A glutamine stands on the helical face of a four helix bundle protein from Coriobacteriia, with oily side chains beside it and acidic ones farther out. This face is the site for a nanobody, a single antibody domain with three binding loops, CDR1 to CDR3. All structures and outcomes here are a model's predictions, plausible but untested by experiment.

The target: MSTVLERYRDLSNFEYFTTATRVRKEITALVTSAAMPKSYRFVLAVPMAETARSLVSNLVTANAFYPNTEHNVTQRRHYMTLAVANCEQLLQDLQCLIDLGIIKVSRCVRIADDVETAAKLIKGARKGVKLIGQR

The starting binder: QVQLVESGGGLVQVGGSLRLSCVVSGSFKILAPMGWYRQAPGKRREMVADIKVSGSTNYAGSVKGRFTISRDNAKKTSYLQMNNVKPEDTGVYYCRLEFLSEYWGQGTQVTVSS

Backbone model:
């Protein structure tokens, strides 16, 4: 239990994680706003909020794999890859909302920039995952 | 499918101006950043400028103050205005669109002569 809290404290210092948590907040606010029609709640709003939650969850899970074994390095990178995929899905969903005329481009601009930033930062962090020596 | 077609390249005198255009056809992705890259003979492809849908721009240091990137979402077009061109600006200029996948045009040649 204390080990999990220590991992969370370390993770909260990383820009890729704080950017991902901001994305989750922005997506949640968008899809629960008056701009989102009730008819799209279960087919778009709920899945988008779940995808944004999964983005954060995958980064938390990646952090649980301390990179002191090859297995843990592989798993850590795997969950970071899933987090990148969540970002890509969110961009697709935002584009879908615009294409359907549900939400204006102006409502999505900052969110899309933050999602793109999160994806780039996560890719950079993933590239930096390396086996830490036994010592 | 997304396709990008560059135009406007050619021969230009040192100190002159040239405007490149890139038209996006197919499934246009309005949220996607648009950009311009260039490749000089014997060198790696390098970023020149990009522009987000918000209008926020980024420029390579070697072109800042001389080149201006813009976009017209209604025409699905990105523009690169090249002013006060130098011999170092010679190369093939590529349009880029990146959303989920990276899309490139075929390139347009720019040659700066004295």
């Amino acid at each position: 239990m204390s080990t999990v809290l220590e991992r969370y404290r370390d993770l909260s210092n990383f820009e890729y994680f704080t950017t991902a948590t901001r994305v989750r907040k922005e997506i949640t606010a968008l899809v629960t706003s008056a701009a989102m029609p009730k008819s799209y709640r279960f087919v778009l709003a709920v899945p988008m909020a779940e995808t944004a939650r999964s983005l954060v969850s995958n980064l938390v899970t990646a952090n649980a794999f301390y990179p002191n074994t090859e297995h843990n390095v592989t798993q850590r990178r795997h969950y970071m890859t899933l987090a990148v995929a969540n970002c890509e899905q969110l961009l697709q969903d935002l584009q879908c909302l615009i294409d359907l005329g549900i939400i204006k481009v102006s409502r999505c601009v900052r969110i899309a920039d933050d999602v793109e930033t999160a994806a780039k930062l996560i890719k950079g962090a993933r590239k930096g995952v390396k086996l830490i020596g036994q010592r | 499918q997304v396709q990008l077609v560059e135009s406007g390249g050619g021969l230009v005198q040192v100190g002159g101006s040239l405007r490149l255009s890139c038209v996006v056809s197919g499934s246009f992705k309005i949220l996607a950043p648009m950009g311009w890259y260039r490749q000089a003979p014997g060198k790696r492809r390098e970023m020149v400028a990009d522009i987000k849908v918000s209008g926020s721009t980024n420029y390579a240091g070697s072109v800042k103050g001389r080149f201006t990137i813009s976009r017209d979402n209604a025409k699905k077009t990105s523009y690169l205005q090249m002013n006060n061109v130098k011999p170092e600006d010679t190369g093939v200029y590529y349009c880029r669109l990146e959303f989920l996948s990276e899309y490139w045009g075929q390139g347009t040649q720019v040659t700066v002569s004295s």

Numbering runs sequentially along each chain, not by an antibody scheme. At the start, CDR1 lies over the target's Gln95 and its hydrophobic neighbours, CDR2 meets Val109 and Asp113, and CDR3 covers Glu88, Leu91 and Gln92. Every edit is to the binder, and each variant is built on and compared with the current lead.

K52N replaces a CDR2 lysine that rests against the target's Asp113. Is the predicted binder better, worse or equivalent? Worse, with no reliable pose. Asparagine may be too short to reach the aspartate usefully.

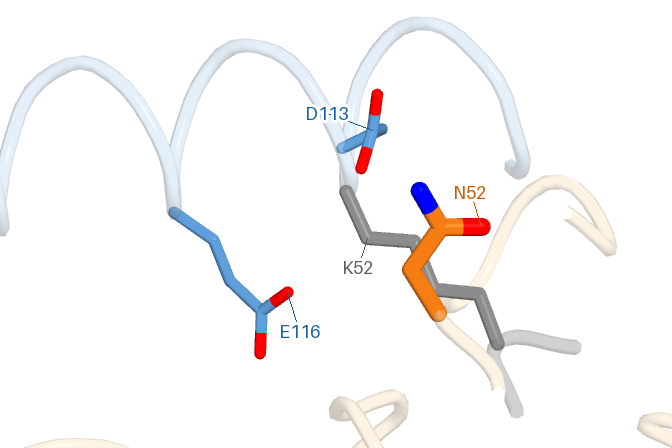
K52N near the target's Asp113 and Glu116, with the old side chain gray, the new one orange and target residues blue. In every panel, a dashed line is a polar contact in that particular model; the discussion ignores those that don't recur across predictions.

L31Y alters the CDR1 leucine nestled among the target's Leu94, Gln95, Ile98 and Ala112. Would the modelled grip loosen? Yes, and the model cannot place the binder with confidence. Tyrosine's ring is probably too bulky for this patch.

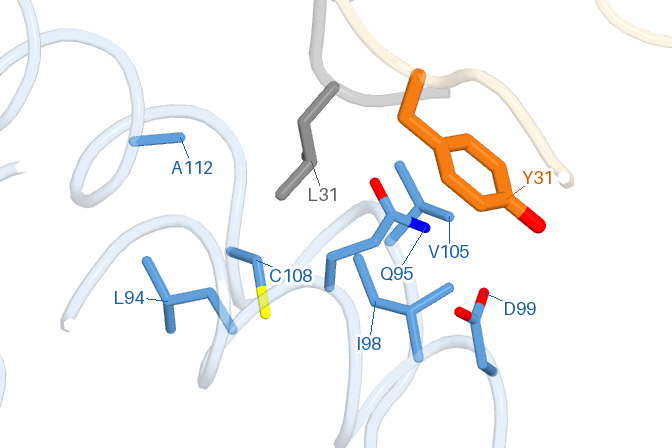
L31Y laid onto the earlier design's pose, among the target's Leu94, Gln95, Ile98 and Ala112.

L100N swaps a CDR3 leucine that touches the target's Glu88 and Gln92. Is the binder expected to engage more strongly? Yes, and this becomes the current lead. Asparagine touches only Gln92, so added contact is not the explanation; a small amide may simply suit these polar neighbours better.

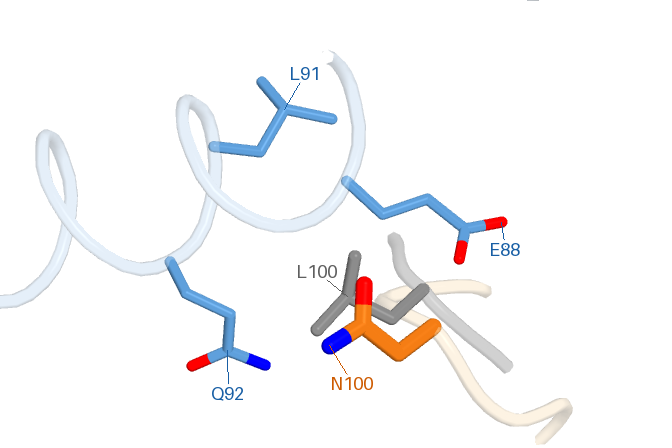
L100N beside the target's Glu88, Leu91 and Gln92.

P33I replaces the CDR1 proline lying against the target's Glu116. Can you order it without expecting to lose binding? Yes, predicted binding improves greatly, and the edit is kept. Isoleucine still touches Glu116, but the binder's Lys29 gains a salt bridge to Asp99 and its Leu31 reaches Leu91. Its Asn100 trades Gln92 for a hydrogen bond to the Glu88 backbone. Removing proline's constraint may let the loop, and the whole binder, settle differently.

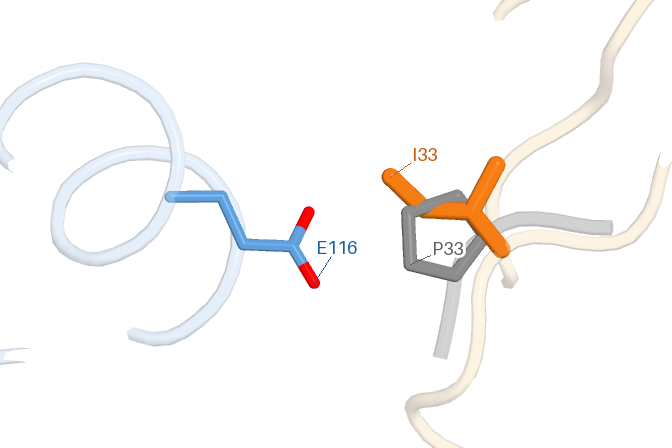
P33I against the target's Glu116.

L31I reshapes the leucine now touching the target's Leu91, Leu94, Gln95, Ile98 and Ala112. Does the model rate it better, worse or the same? Worse. The backbone hydrogen bond to Gln95 survives, but contact with Leu94, Ile98 and Ala112 goes. Isoleucine branches closer to the backbone and apparently cannot fill the same space.

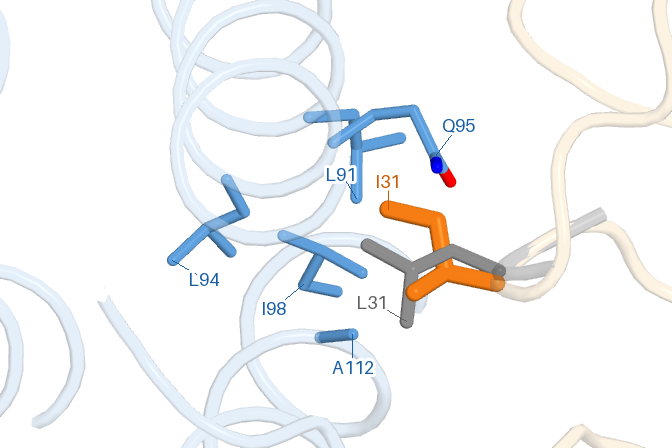
L31I among the target's Leu91, Leu94, Gln95, Ile98 and Ala112.

S54A+N100R changes a CDR2 serine hydrogen-bonded to the target's Asp113 and the asparagine bonded to its Glu88 backbone. Would the predicted hold weaken? Yes, greatly. Alanine leans on Val109 and arginine forms a salt bridge with Glu88, but both hydrogen bonds vanish. This variant alone cannot divide the blame.

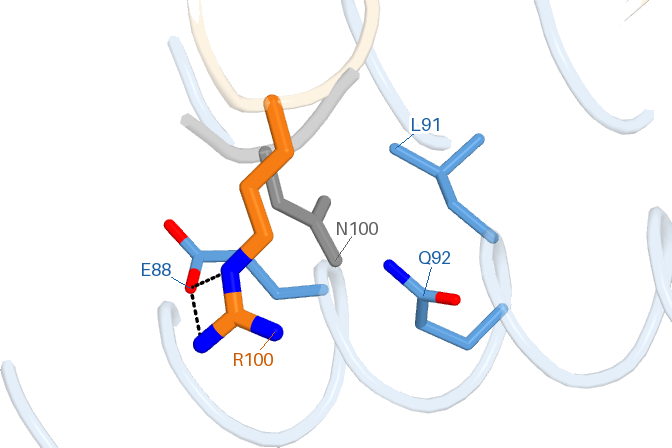
N100R near the target's Glu88, Leu91 and Gln92.

S54A by itself removes the hydroxyl that bonds to the target's Asp113. Will modelled engagement be stronger? No, weaker, though less so than with the pair. Alanine's contact with Val109 seems a poor trade for the hydrogen bond. The comparison also suggests that arginine at position 100 adds harm despite its salt bridge.

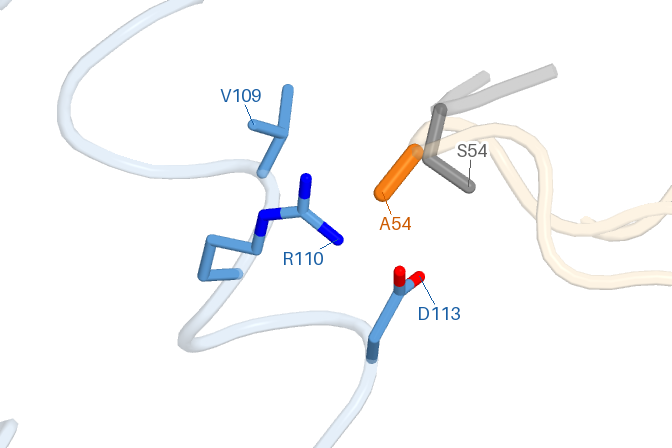
S54A beside the target's Val109, Arg110 and Asp113.

F99R replaces the CDR3 phenylalanine spread across the target's Leu91, Gln92 and Gln95. Is it a safe order? No, predicted binding drops sharply and no dependable pose emerges. A flexible, charged chain is probably a poor substitute for a flat ring over Leu91.

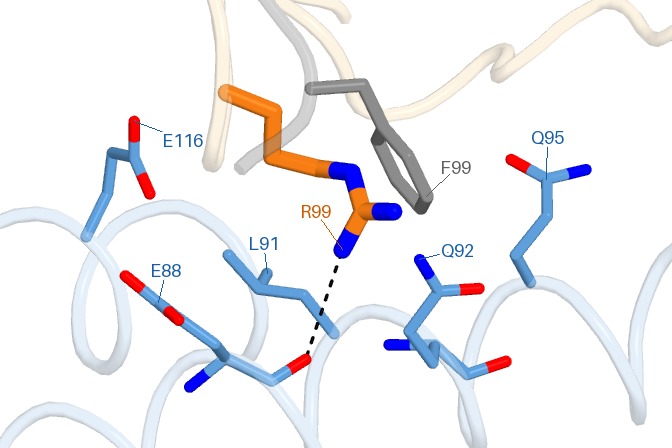
F99R near the target's Leu91, Gln92 and Gln95.

V53E puts a charge where a CDR2 valine meets the target's Val109. Is the computed result better, worse or equivalent? Worse. Glutamate still touches Val109, but the binder's Lys29 loses its salt bridge and its Ile30 leaves Val105. An acid between hydrophobic residues and Asp113 may nudge the binder out of position.

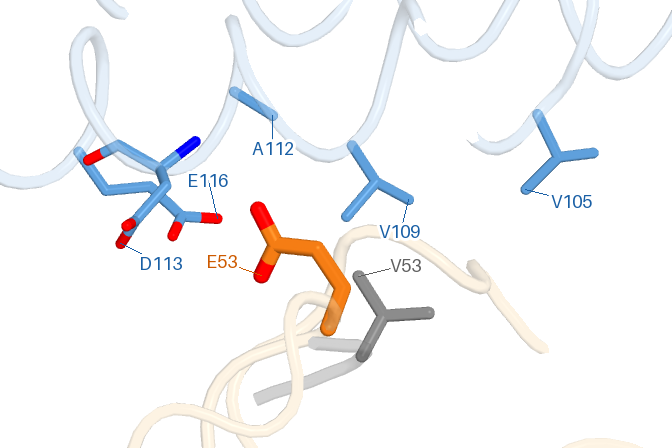
V53E near the target's Val105, Val109 and Asp113.

F99W enlarges the ring lying on the target's Leu91, Gln92 and Gln95. Would the predicted grip slip? Yes. Tryptophan keeps all three partners, but the binder's Leu31 loses Leu91, and its Asn100 leaves Glu88 to bond with Gln92. The larger ring seems to displace its neighbours.

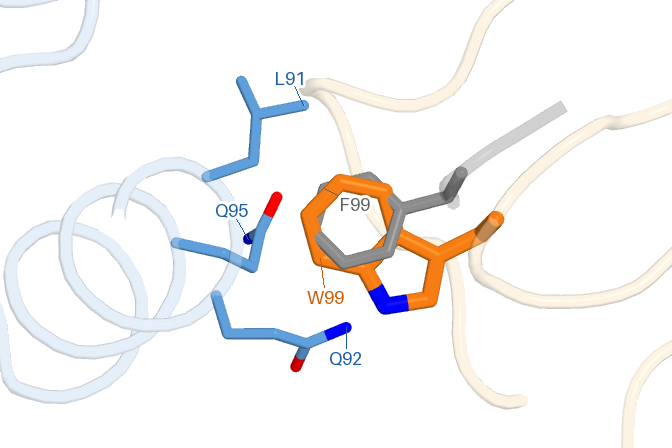
F99W over the target's Leu91, Gln92 and Gln95.

K29L+L31Y replaces the lysine that touches the target's Gln95 and pairs with Asp99, along with the leucine on the hydrophobic patch. Is stronger engagement predicted? No, much weaker, with no trustworthy pose. Tyrosine has already fared badly alone. Losing the salt bridge may add to the damage, but no variant isolates K29L.

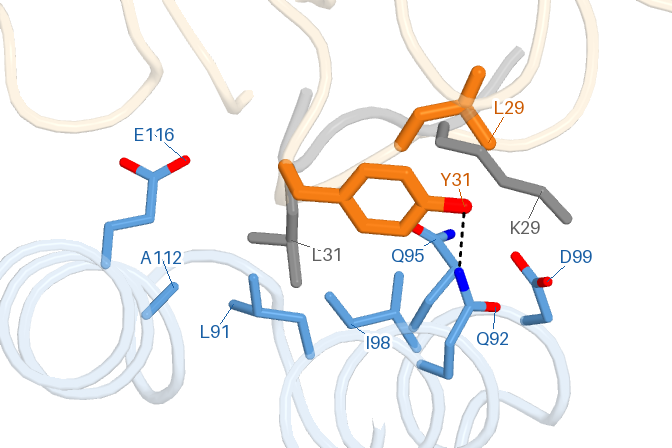
K29L+L31Y near the target's Leu91, Gln95, Ile98 and Asp99.

K52H+V53A changes a lysine that now only grazes the target's Asp113, Glu116 and Thr117, and the valine on Val109. Can you order it without fearing a loss? Yes, binding is predicted to improve, making this the current lead. Histidine packs against and hydrogen-bonds to Asp113, while alanine keeps Val109. The binder's Leu31 gains Cys108 and Val109, and its Ser54 also gains Val109. The new bond, a closer fit allowed by alanine, or both could be responsible.

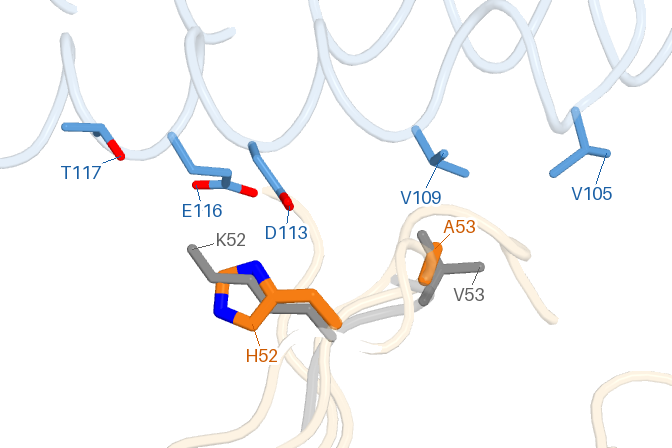
K52H+V53A beside the target's Val109, Asp113, Glu116 and Thr117.

S54E replaces the serine that touches the target's Val109 and Arg110 and bonds to Asp113. Is the predicted binder better, worse or unchanged? Worse. Glutamate retains only Val109, and the binder's Leu31 and Ile33 lose Leu91 and Glu116 respectively, although its Glu98 gains a salt bridge to Lys120. As with alanine, the missing hydroxyl probably matters, and Asp113 may repel the new charge.

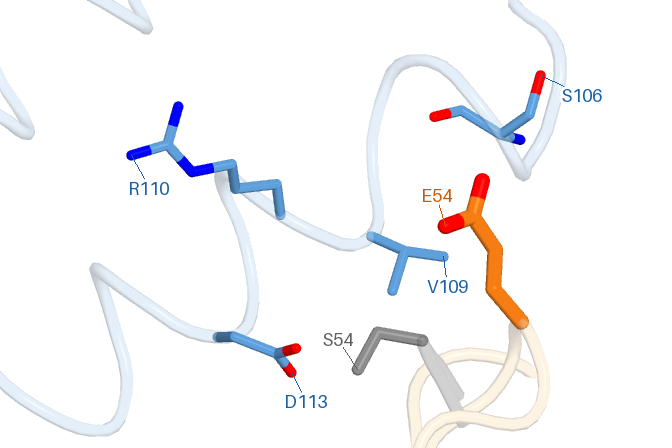
S54E near the target's Val109, Arg110 and Asp113.

S56D+N100T alters a CDR2 serine brushing the target's Asp113 and the asparagine bonded to its Glu88 backbone. Would the modelled grip slacken? Yes. Aspartate pairs with Arg110 but sits close to the like-charged Asp113. Threonine touches Glu88, Leu91 and Gln92, bonding to Gln92 in place of the backbone. Repulsion or the exchanged bond could explain the loss; the edits are not tested apart.

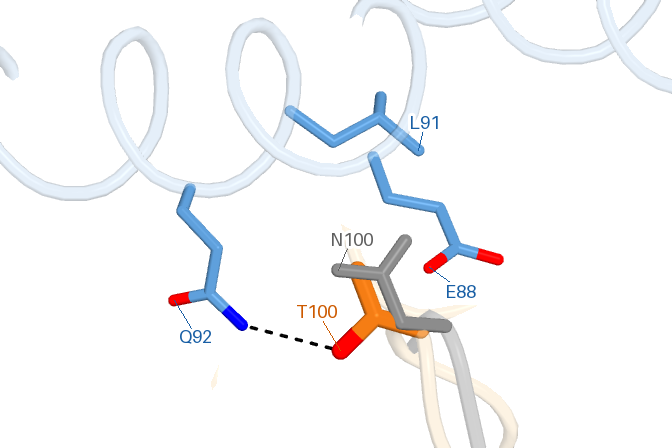
N100T beside the target's Glu88, Leu91 and Gln92.

L31T shrinks the leucine that now touches the target's Leu91, Leu94, Gln95, Ile98, Cys108, Val109 and Ala112. Is the binder expected to engage more firmly? No, far less, and its pose becomes uncertain. Short, polar threonine probably leaves the hydrophobic patch unfilled.

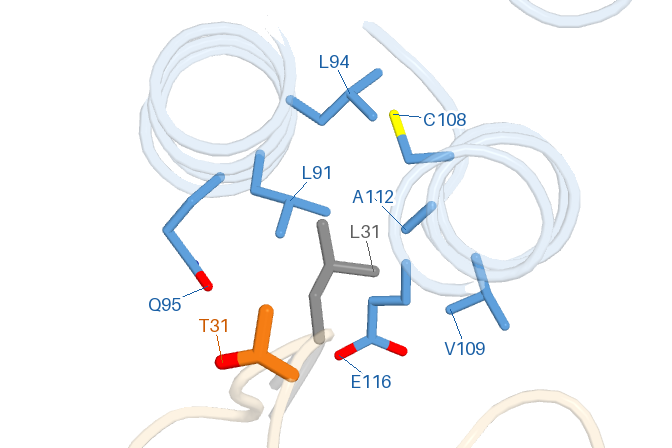
L31T among the target's Leu91, Leu94, Gln95, Cys108, Val109 and Ala112.

The best design overall carries P33I+K52H+V53A+L100N. It is predicted to bind far better than the start, with a confidently modelled interface.

Its sequence: QVQLVESGGGLVQVGGSLRLSCVVSGSFKILAIMGWYRQAPGKRREMVADIHASGSTNYAGSVKGRFTISRDNAKKTSYLQMNNVKPEDTGVYYCRLEFNSEYWGQGTQVTVSS

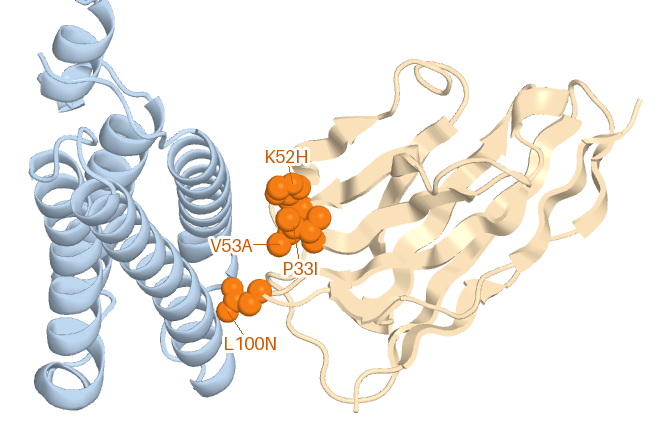
The final complex, with the target pale blue, the binder pale orange and the side chains that differ from the start as orange spheres.

For this target, the predictions favor a hydrophobic centre with well-placed polar contacts around it. The binder's Leu31 fills the patch around the target's Leu94, Ile98 and Ala112, where larger, smaller and differently branched replacements all fare worse. The backbones of Ile30 and Leu31 bond to the target's Gln95, Lys29 pairs with Asp99, and Phe99 covers Leu91 with a ring of moderate size. Isoleucine at position 33 is strongly preferred to proline.

At the edges, the model favors hydrogen-bond donors: the binder's His52 and Ser54 for Asp113, with a small Ala53 between them, and Asn100 for the Glu88 backbone. It argues against acids in CDR2 near Asp113, against arginine at positions 99 and 100, and against trusting a new salt bridge that comes at the cost of an existing hydrogen bond.